Q: The target is the bacterial transcriptional regulator MraZ: MIGEGRTRQPVYHFRGRSDHILDGKGRLSIATRFRDVLRKQYDERLMVMPWKTCLKAYPLPTWEELEVSLMAQGKKHPQQLKMMRYMIGGVVECALDRQGRILLPPNLREECGLQKDVVVNGMISYFEIWDKETWEQVSRPTSEQFAEFEQSLLELGLF

The starting minibinder is: MRKENLRFILEIFKILGFMPAEQADRLIRMVETGDDEKLEAILKVPIFTEPGNADDLRKAYDQ

Folding the sequences together gives this model.
């Protein structure tokens, strides 16, 4: 039931993909449906983490839970503390303004190569912000990549 | 040492939501109970997320 059926979670999830424009100051409008998720289930503060080629945006309450778990992993693995410090220290709070926009500081935009055109992609419990050109070039799986994925799952007995 | 590094990276991916929790749990169990041959097979699991996540798994495997 609840332990088995994830489809019975609350309906307020980040779903969907949309194109947006960063303005000259680095402000980005958040899609109305994502703002609804924040208002109904969380609050309008986001924790934005750069990760490889995109930004990951988590509602503040979600991030607070993740922080606890991340710190526990760091204590279990002290040899990984350098990476943990780098990852956690790079996260920036970005609150929505009255017009439903967040301000992305220049360093976050530079780390992920964000230009004027961006893609916002829902990932259920969080969402991503991608440079549109990067999204088009690297985020679509090729048929070969999909075939390799399927073969790996079969070899490991995961399907 | 390899198992510990792989488990750490997979736990991080699970916490950050980069893969479904059930998939992450299955992979972590394979690391904890598998032999060296299964550990190498885990490195072939394709990543649904950014291209750099596969590199992270490989680095954890190497040390």
């Amino acid at each position: 039931m609840i332990g088995e059926g994830r489809t019975r979670q609350p309906v307020y999830h980040f779903r969907g993909r949309s194109d947006h424009i960063l303005d000259g100051k680095g402000r980005l409008s958040i899609a109305t449906r994502f703002r609804d998720v924040l208002r109904k289930q969380y609050d309008e503060r986001l924790m934005v983490m750069p990760w490889k080629t995109c930004l990951k945006a988590y509602p503040l309450p979600t991030w607070e839970e993740l922080e606890v778990s991340l710190m526990a992993q760091g204590k279990k693995h002290p040899q990984q503390l350098k990476m943990m410090r780098y990852m956690i220290g790079g996260v920036v709070e970005c609150a929505l303004d009255r017009q439903g926009r967040i301000l992305l500081p220049p360093n976050l935009r530079e780390e992920c190569g964000l230009q004027k055109d961006v893609v916002v992609n829902g990932m259920i419990s969080y969402f991503e912000i991608w440079d549109k050109e990067t999204w088009e070039q690297v985020s679509r799986p090729t048929s070969e990549q999909f075939a390799e994925f399927e073969q790996s799952l079969l070899e490991l007995g995961l399907f | 040492m390899r198992k510990e590094n792989l488990r750490f990276i997979l736990e991080i991916f699970k916490i950050l939501g980069f893969m479904p929790a059930e998939q992450a749990d299955r992979l972590i169990r394979m690391v904890e109970t598998g032999d060296d041959e299964k550990l190498e097979a885990i490195l072939k699991v394709p990543i649904f997320t950014e291209p750099g996540n596969a590199d992270d798994l490989r680095k954890a495997y190497d040390q």

A: All structures and binding outcomes here are computed, not measured.

Q: Binder I15 touches target L66, S69 and L70, while binder R26 and F48 touch target L158 and F149, respectively. Is the I15V, R26L, F48Y variant an improvement or a regression?

A: A predicted regression. V15 and L26 keep their partners, but Y48 leaves target F149, perhaps because its hydroxyl suits that nonpolar surface poorly.

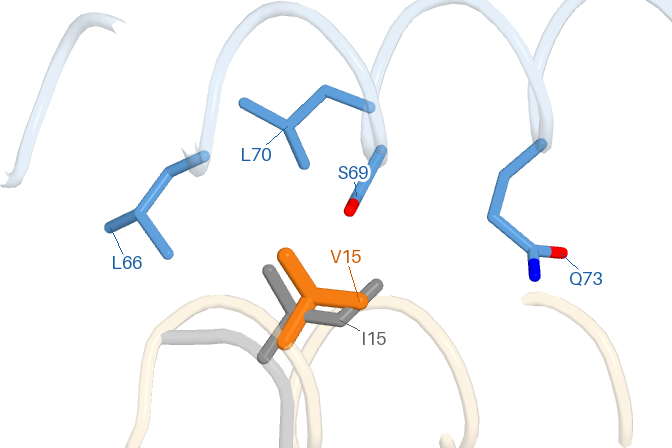
I15V, old side chain gray and new orange, with target L66, S69, L70 and Q73 in blue. In every panel, a dashed line is a polar contact in that particular model; the text counts only contacts that most of the models share.

Q: At those same starting contacts, do I15T, R26Q and F48M hurt binding?

A: Yes, predicted binding suffers. On the target, Q26 still meets L158, but T15 loses S69 and M48 only grazes F149. Polar threonine may sit badly among leucines, though no swap is isolated.

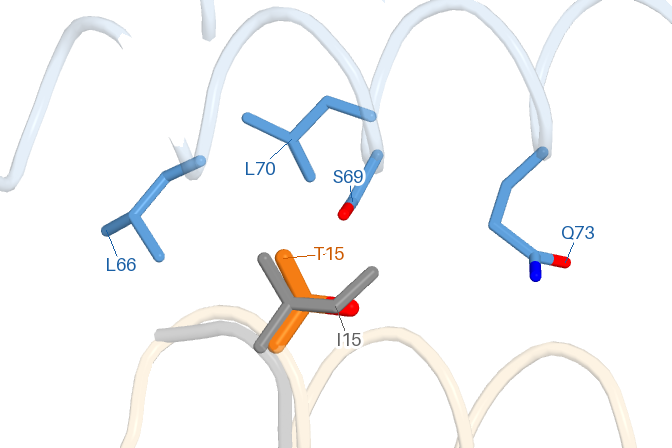
I15T beside target L66, S69 and L70.

Q: Binder L16 rests against target M49, W51 and L70, its backbone hydrogen-bonding to Y58. Binder R26 and M30 touch target L158 and L156. True or false: L16M, R26K and M30E would boost affinity.

A: False; predicted affinity goes down. M16 keeps the backbone bond and reaches target W63 and L66 but leaves W51. K26 and E30 lose steady contact, plausibly because their charged tips offer the target's leucines little.

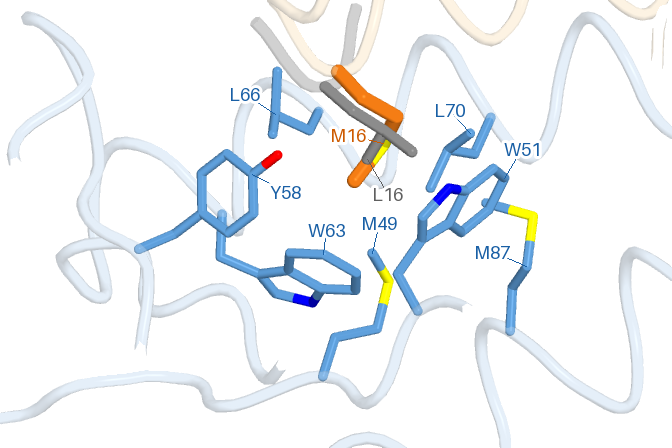
L16M among target M49, W51, Y58, W63, L66 and L70.

Q: Binder F8 contacts target Q73, H77, Q80, M83 and M84. Binder E11 touches target Q73, and binder E50 lies against target K52 and salt-bridges K56, near the like-charged E128. How do F8T, E11L and E50F look for binding?

A: Very poor; predicted binding deteriorates sharply, with no reliable bound arrangement. Removing a well-surrounded ring and a salt bridge could both contribute.

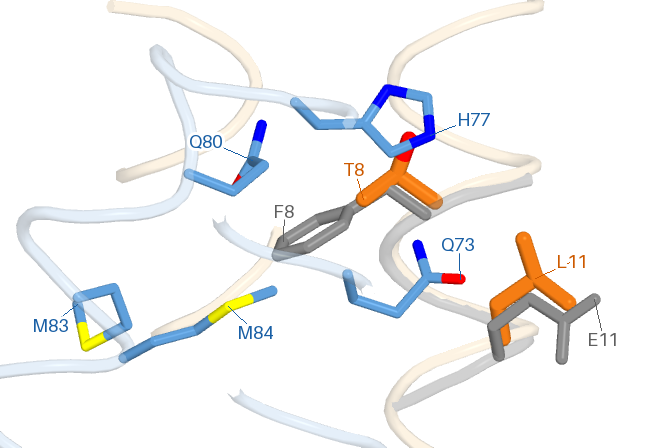
F8T and E11L with target Q73, H77, Q80, M83 and M84.

Q: Binder M30 touches target L156, binder D56 salt-bridges target K52, and binder A60 has no steady partner. Are M30Q, D56E and A60I an improvement or a regression?

A: A predicted improvement, making this the current lead. Q30 hydrogen-bonds to target L156's backbone and I60 reaches target M83, while E56 only brushes target K52. Binder E4, I12 and F13 also gain target Q79, M87 and W51, respectively. These additions may outweigh the lost salt bridges, including binder E50's.

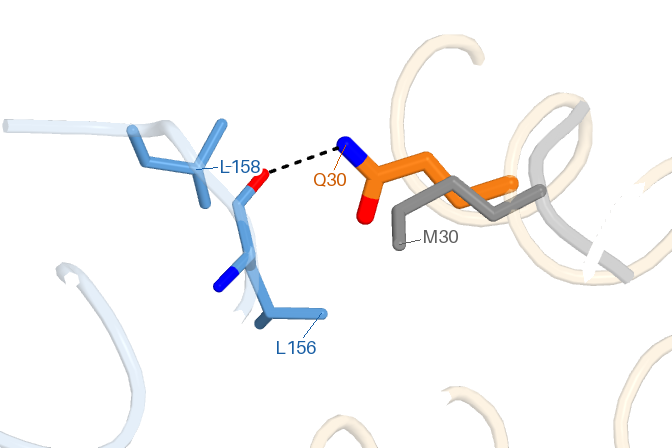
M30Q beside target L156 and L158.

Q: Binder E4 now hydrogen-bonds to target H77 and Q79, binder L16 meets target M49, Y58, W63 and L70, and binder I42 touches target L156. Do E4M, L16I and I42L hurt binding?

A: Yes, severely, in the prediction, and the binder's placement becomes uncertain. Methionine cannot replace glutamate's hydrogen bonds, and isoleucine's earlier branching may fit leucine's pocket badly.

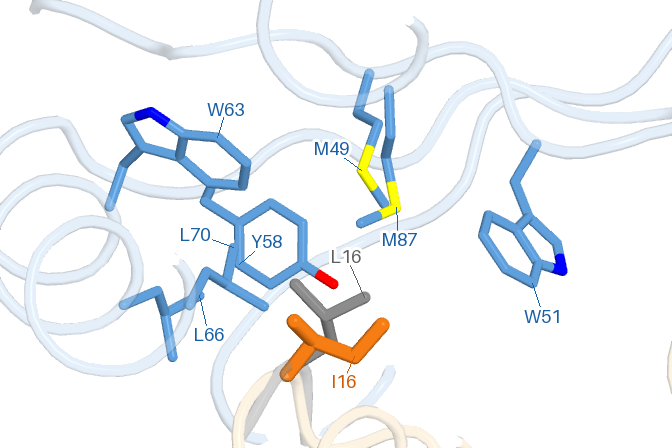
L16I among target M49, Y58, W63 and L70.

Q: Binder N5 hydrogen-bonds to target Q80. True or false: N5Q alone would boost affinity.

A: False; modelled affinity falls steeply. Q5 hardly contacts target Q80. Both side chains end in an amide, so the extra carbon probably spoils the bond's geometry.

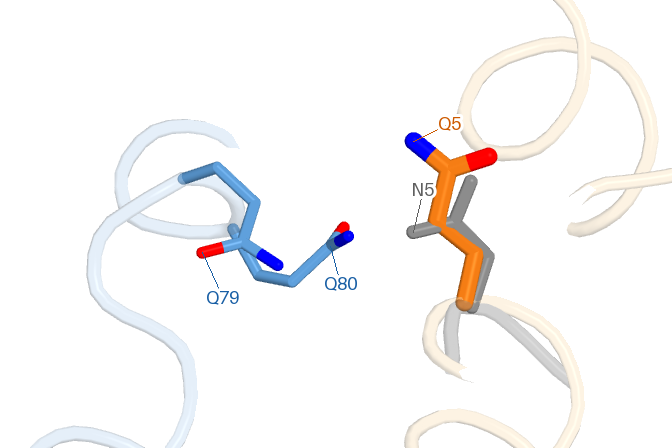
N5Q beside target Q79 and Q80.

Q: Binder F8 sits against target H77, Q80 and M84. Binder K38 and A41 touch target L156, and K38 also bonds to target E155's backbone. How do F8M, K38D and A41R look?

A: Very poor for predicted binding. The binder shifts, M8 meets only target Q80 and M83, and D38 and R41 have no steady partners. Hydrogen bonds to target Q79 and Q80 vanish too, suggesting the ring may help position the binder's first helix.

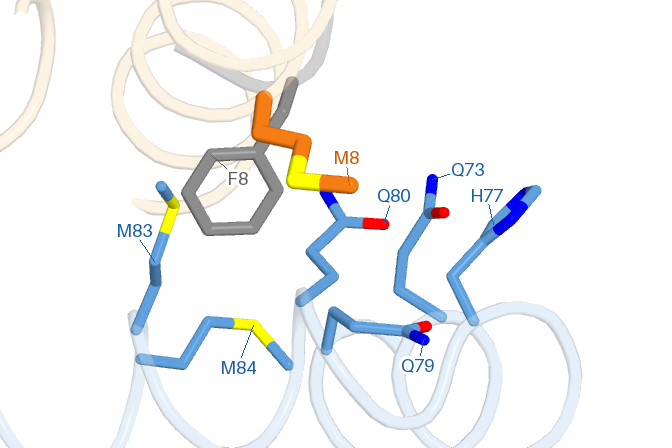
F8M with target H77, Q80, M83 and M84.

Q: Binder I47 has no steady contact, binder N53 skims target W51, K52 and T53, and binder Q63 hydrogen-bonds to target Q80. Is the I47Q, N53F, Q63S variant an improvement or a regression?

A: A computed improvement, and all three swaps enter the current lead. F53 nestles against target W51, K52, M83 and Y86, while Q47 remains unengaged and S63 scarcely reaches target Q80. The ring filling a largely hydrophobic patch is a likely explanation, though it is not tested alone.

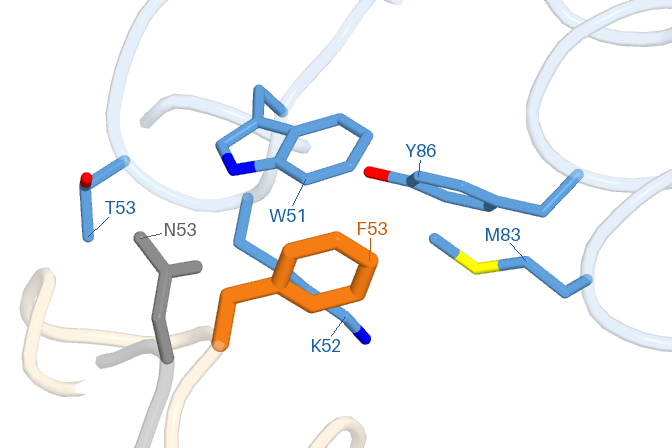
N53F among target W51, K52, M83 and Y86.

Q: Binder F8 contacts target H77, Q80, M83 and M84, binder I12 touches target L70, Q73 and M87, and binder Q30 bonds to target L156's backbone. Do F8Q, I12V and Q30N hurt binding?

A: Yes, predicted binding is far worse, with no dependable structure to inspect. Losing nonpolar bulk at two first-helix positions may be responsible.

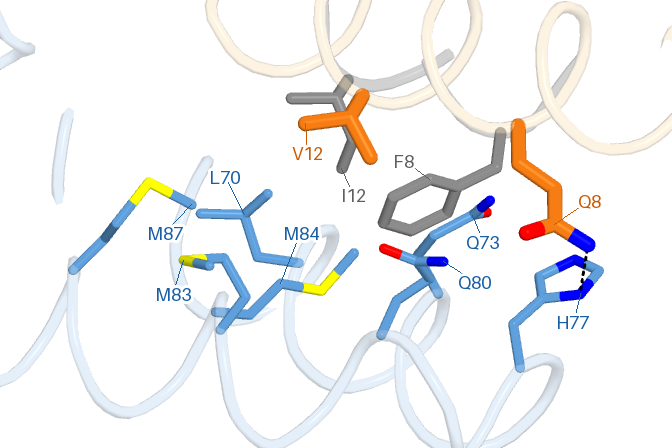
F8Q and I12V with target L70, H77, Q80, M83, M84 and M87.

Q: In the current lead, F48 has no steady target contact. True or false: F48M alone would boost affinity.

A: True, predicted affinity goes up, and the swap is kept. M48 settles against target Q145 and F149, although the binder loses its bonds to the backbone of target E155 and L156. A flexible chain may reach where the ring cannot. The earlier losing variant with F48M had other swaps and a different parent, so context seems to matter.

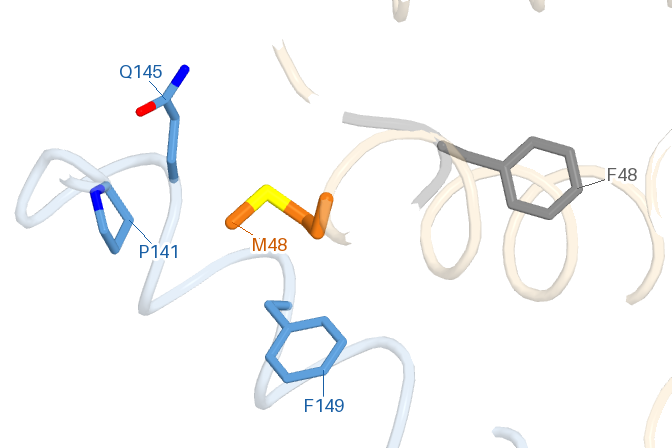
F48M near target P141, Q145 and F149, with the old binder overlaid on the new pose.

Q: Binder F8 keeps its four partners, binder F18 lies against target W51, K56 and Y126, and binder V45 grazes target F149 and L156. How do F8I, F18V and V45I look?

A: Very poor; expected binding drops greatly, and no trustworthy placement emerges. Smaller branched side chains probably cannot replace two broad rings.

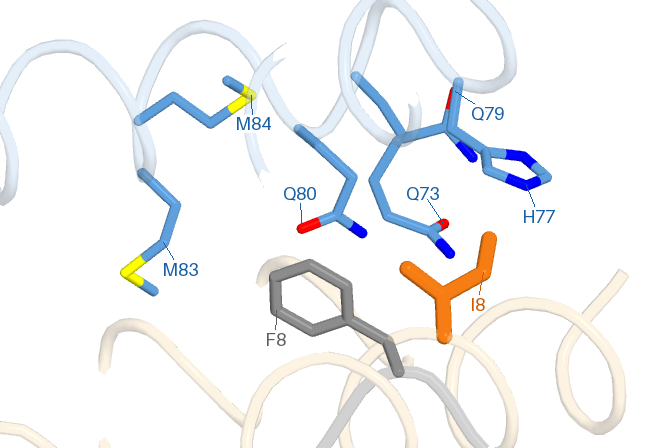
F8I with target H77, Q80, M83 and M84.

Q: Is F18T alone, replacing that ring beside target W51, K56 and Y126, an improvement or a regression?

A: A large predicted regression. T18 hydrogen-bonds to target K56 but gives up the ring's packing, and binder F53 loses target Y86. A polar contact apparently cannot repay that lost surface.

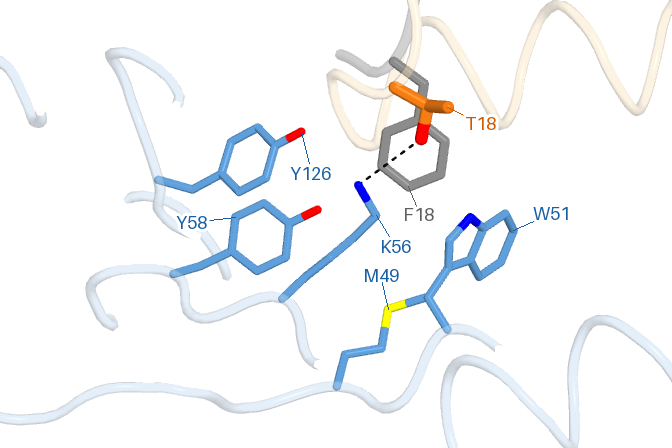
F18T beside target W51, K56 and Y126.

Q: Binder F18 has those same partners, while binder R26 brushes target L158 and binder A41 touches target E155. Do F18W, R26Y and A41G hurt binding?

A: Yes, predicted binding suffers badly. W18 adds target M49 and a hydrogen bond to Y58, Y26 rests on target L158, and G41 makes only glancing contact. Binder E4 loses its hydrogen bonds and binder F13 leaves target W51. The bigger ring may displace neighbours, or glycine may loosen its helix; the contacts don't settle it.

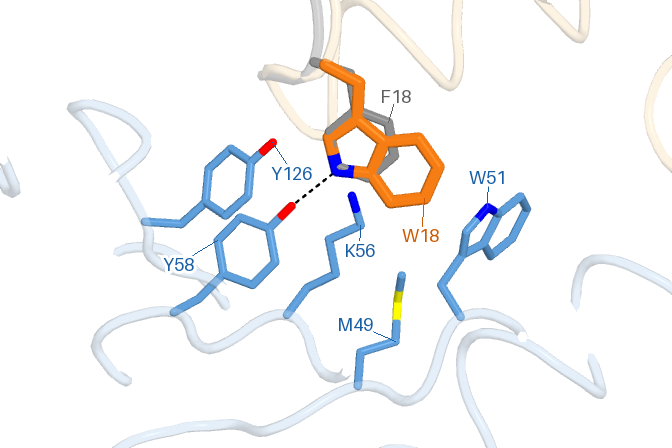
F18W among target M49, W51, K56, Y58 and Y126.

Q: Binder E11 touches target Q73, binder F18 occupies the same patch, and binder L27 skims target L156 and L158. True or false: E11L, F18K and L27G would boost affinity.

A: False; computed affinity plunges, leaving the bound arrangement uncertain. K18 would put a positive charge near target K56, and glycine may destabilize the binder's second helix.

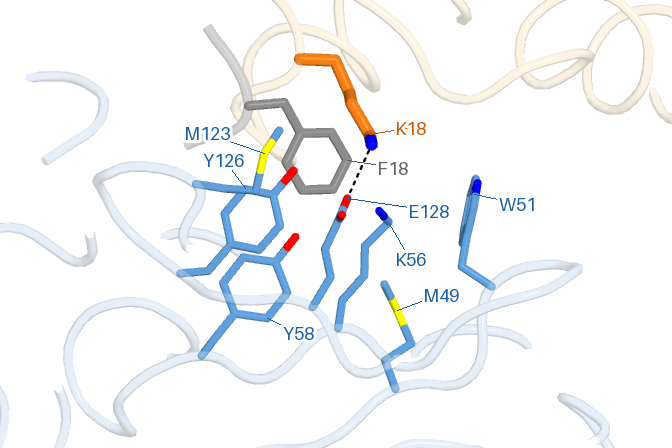
F18K near target W51, K56, Y126 and E128.

Q: Binder E4 bonds to target H77 and Q79, binder L16 meets target M49, W51, Y58 and L70, and binder I42 touches target L156. How do E4K, L16W and I42V look?

A: Very poor; modelled binding deteriorates greatly, without a credible placement. Tryptophan may overfill the pocket, and the charge reversal may disrupt the hydrogen bonds.

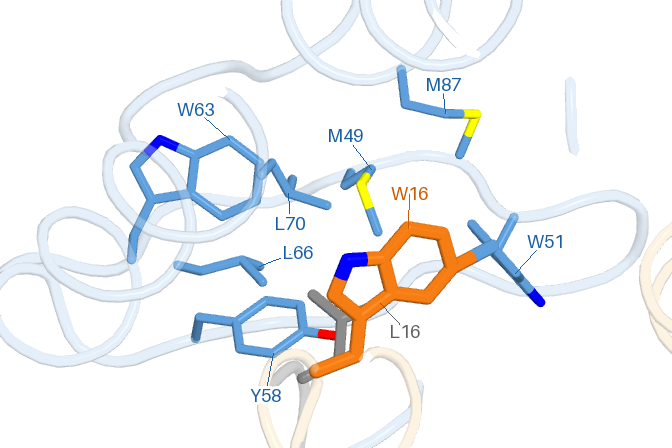
L16W among target M49, W51, Y58 and L70.

Q: Which design is best overall?

A: The one carrying M30Q, I47Q, F48M, N53F, D56E, A60I and Q63S, confidently modelled and predicted to bind far better than the start: MRKENLRFILEIFKILGFMPAEQADRLIRQVETGDDEKLEAILKVPQMTEPGFADELRKIYDS

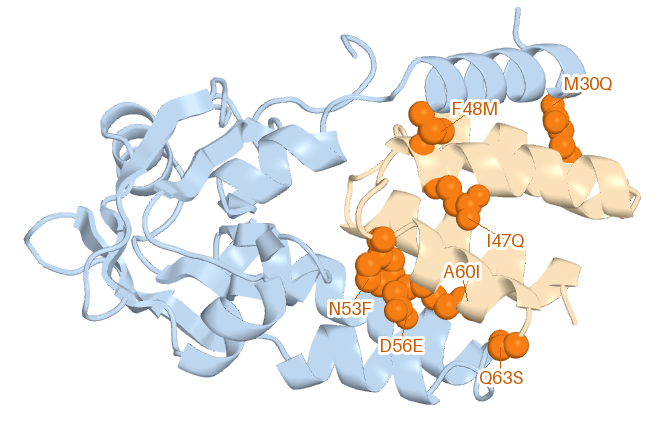
The final complex, target pale blue and binder pale orange, with side chains changed from the start as orange spheres.

Q: What does this target want from a binder?

A: The predictions favor a hydrophobic face on the binder's first helix, with F8, I12, I15 and L16 covering the target's leucines and methionines. Beside it, binder E4 and N5 supply hydrogen bonds, and in the following loop F18 lies against target W51, K56 and Y126. Single swaps support a short amide at binder position 5, phenylalanine over threonine at 18, and flexible methionine at 48, by target F149. Aromatic F53 and nonpolar I60 on the binder, both reaching target M83, are favored only as parts of combined swaps.

The predictions argue against lengthening binder N5 or shrinking F18. Every variant replacing binder F8, I15 or L16, or enlarging F18, also fares worse, though always alongside other swaps. They favor preserving that core while adding nonpolar contact from poorly engaged positions around it.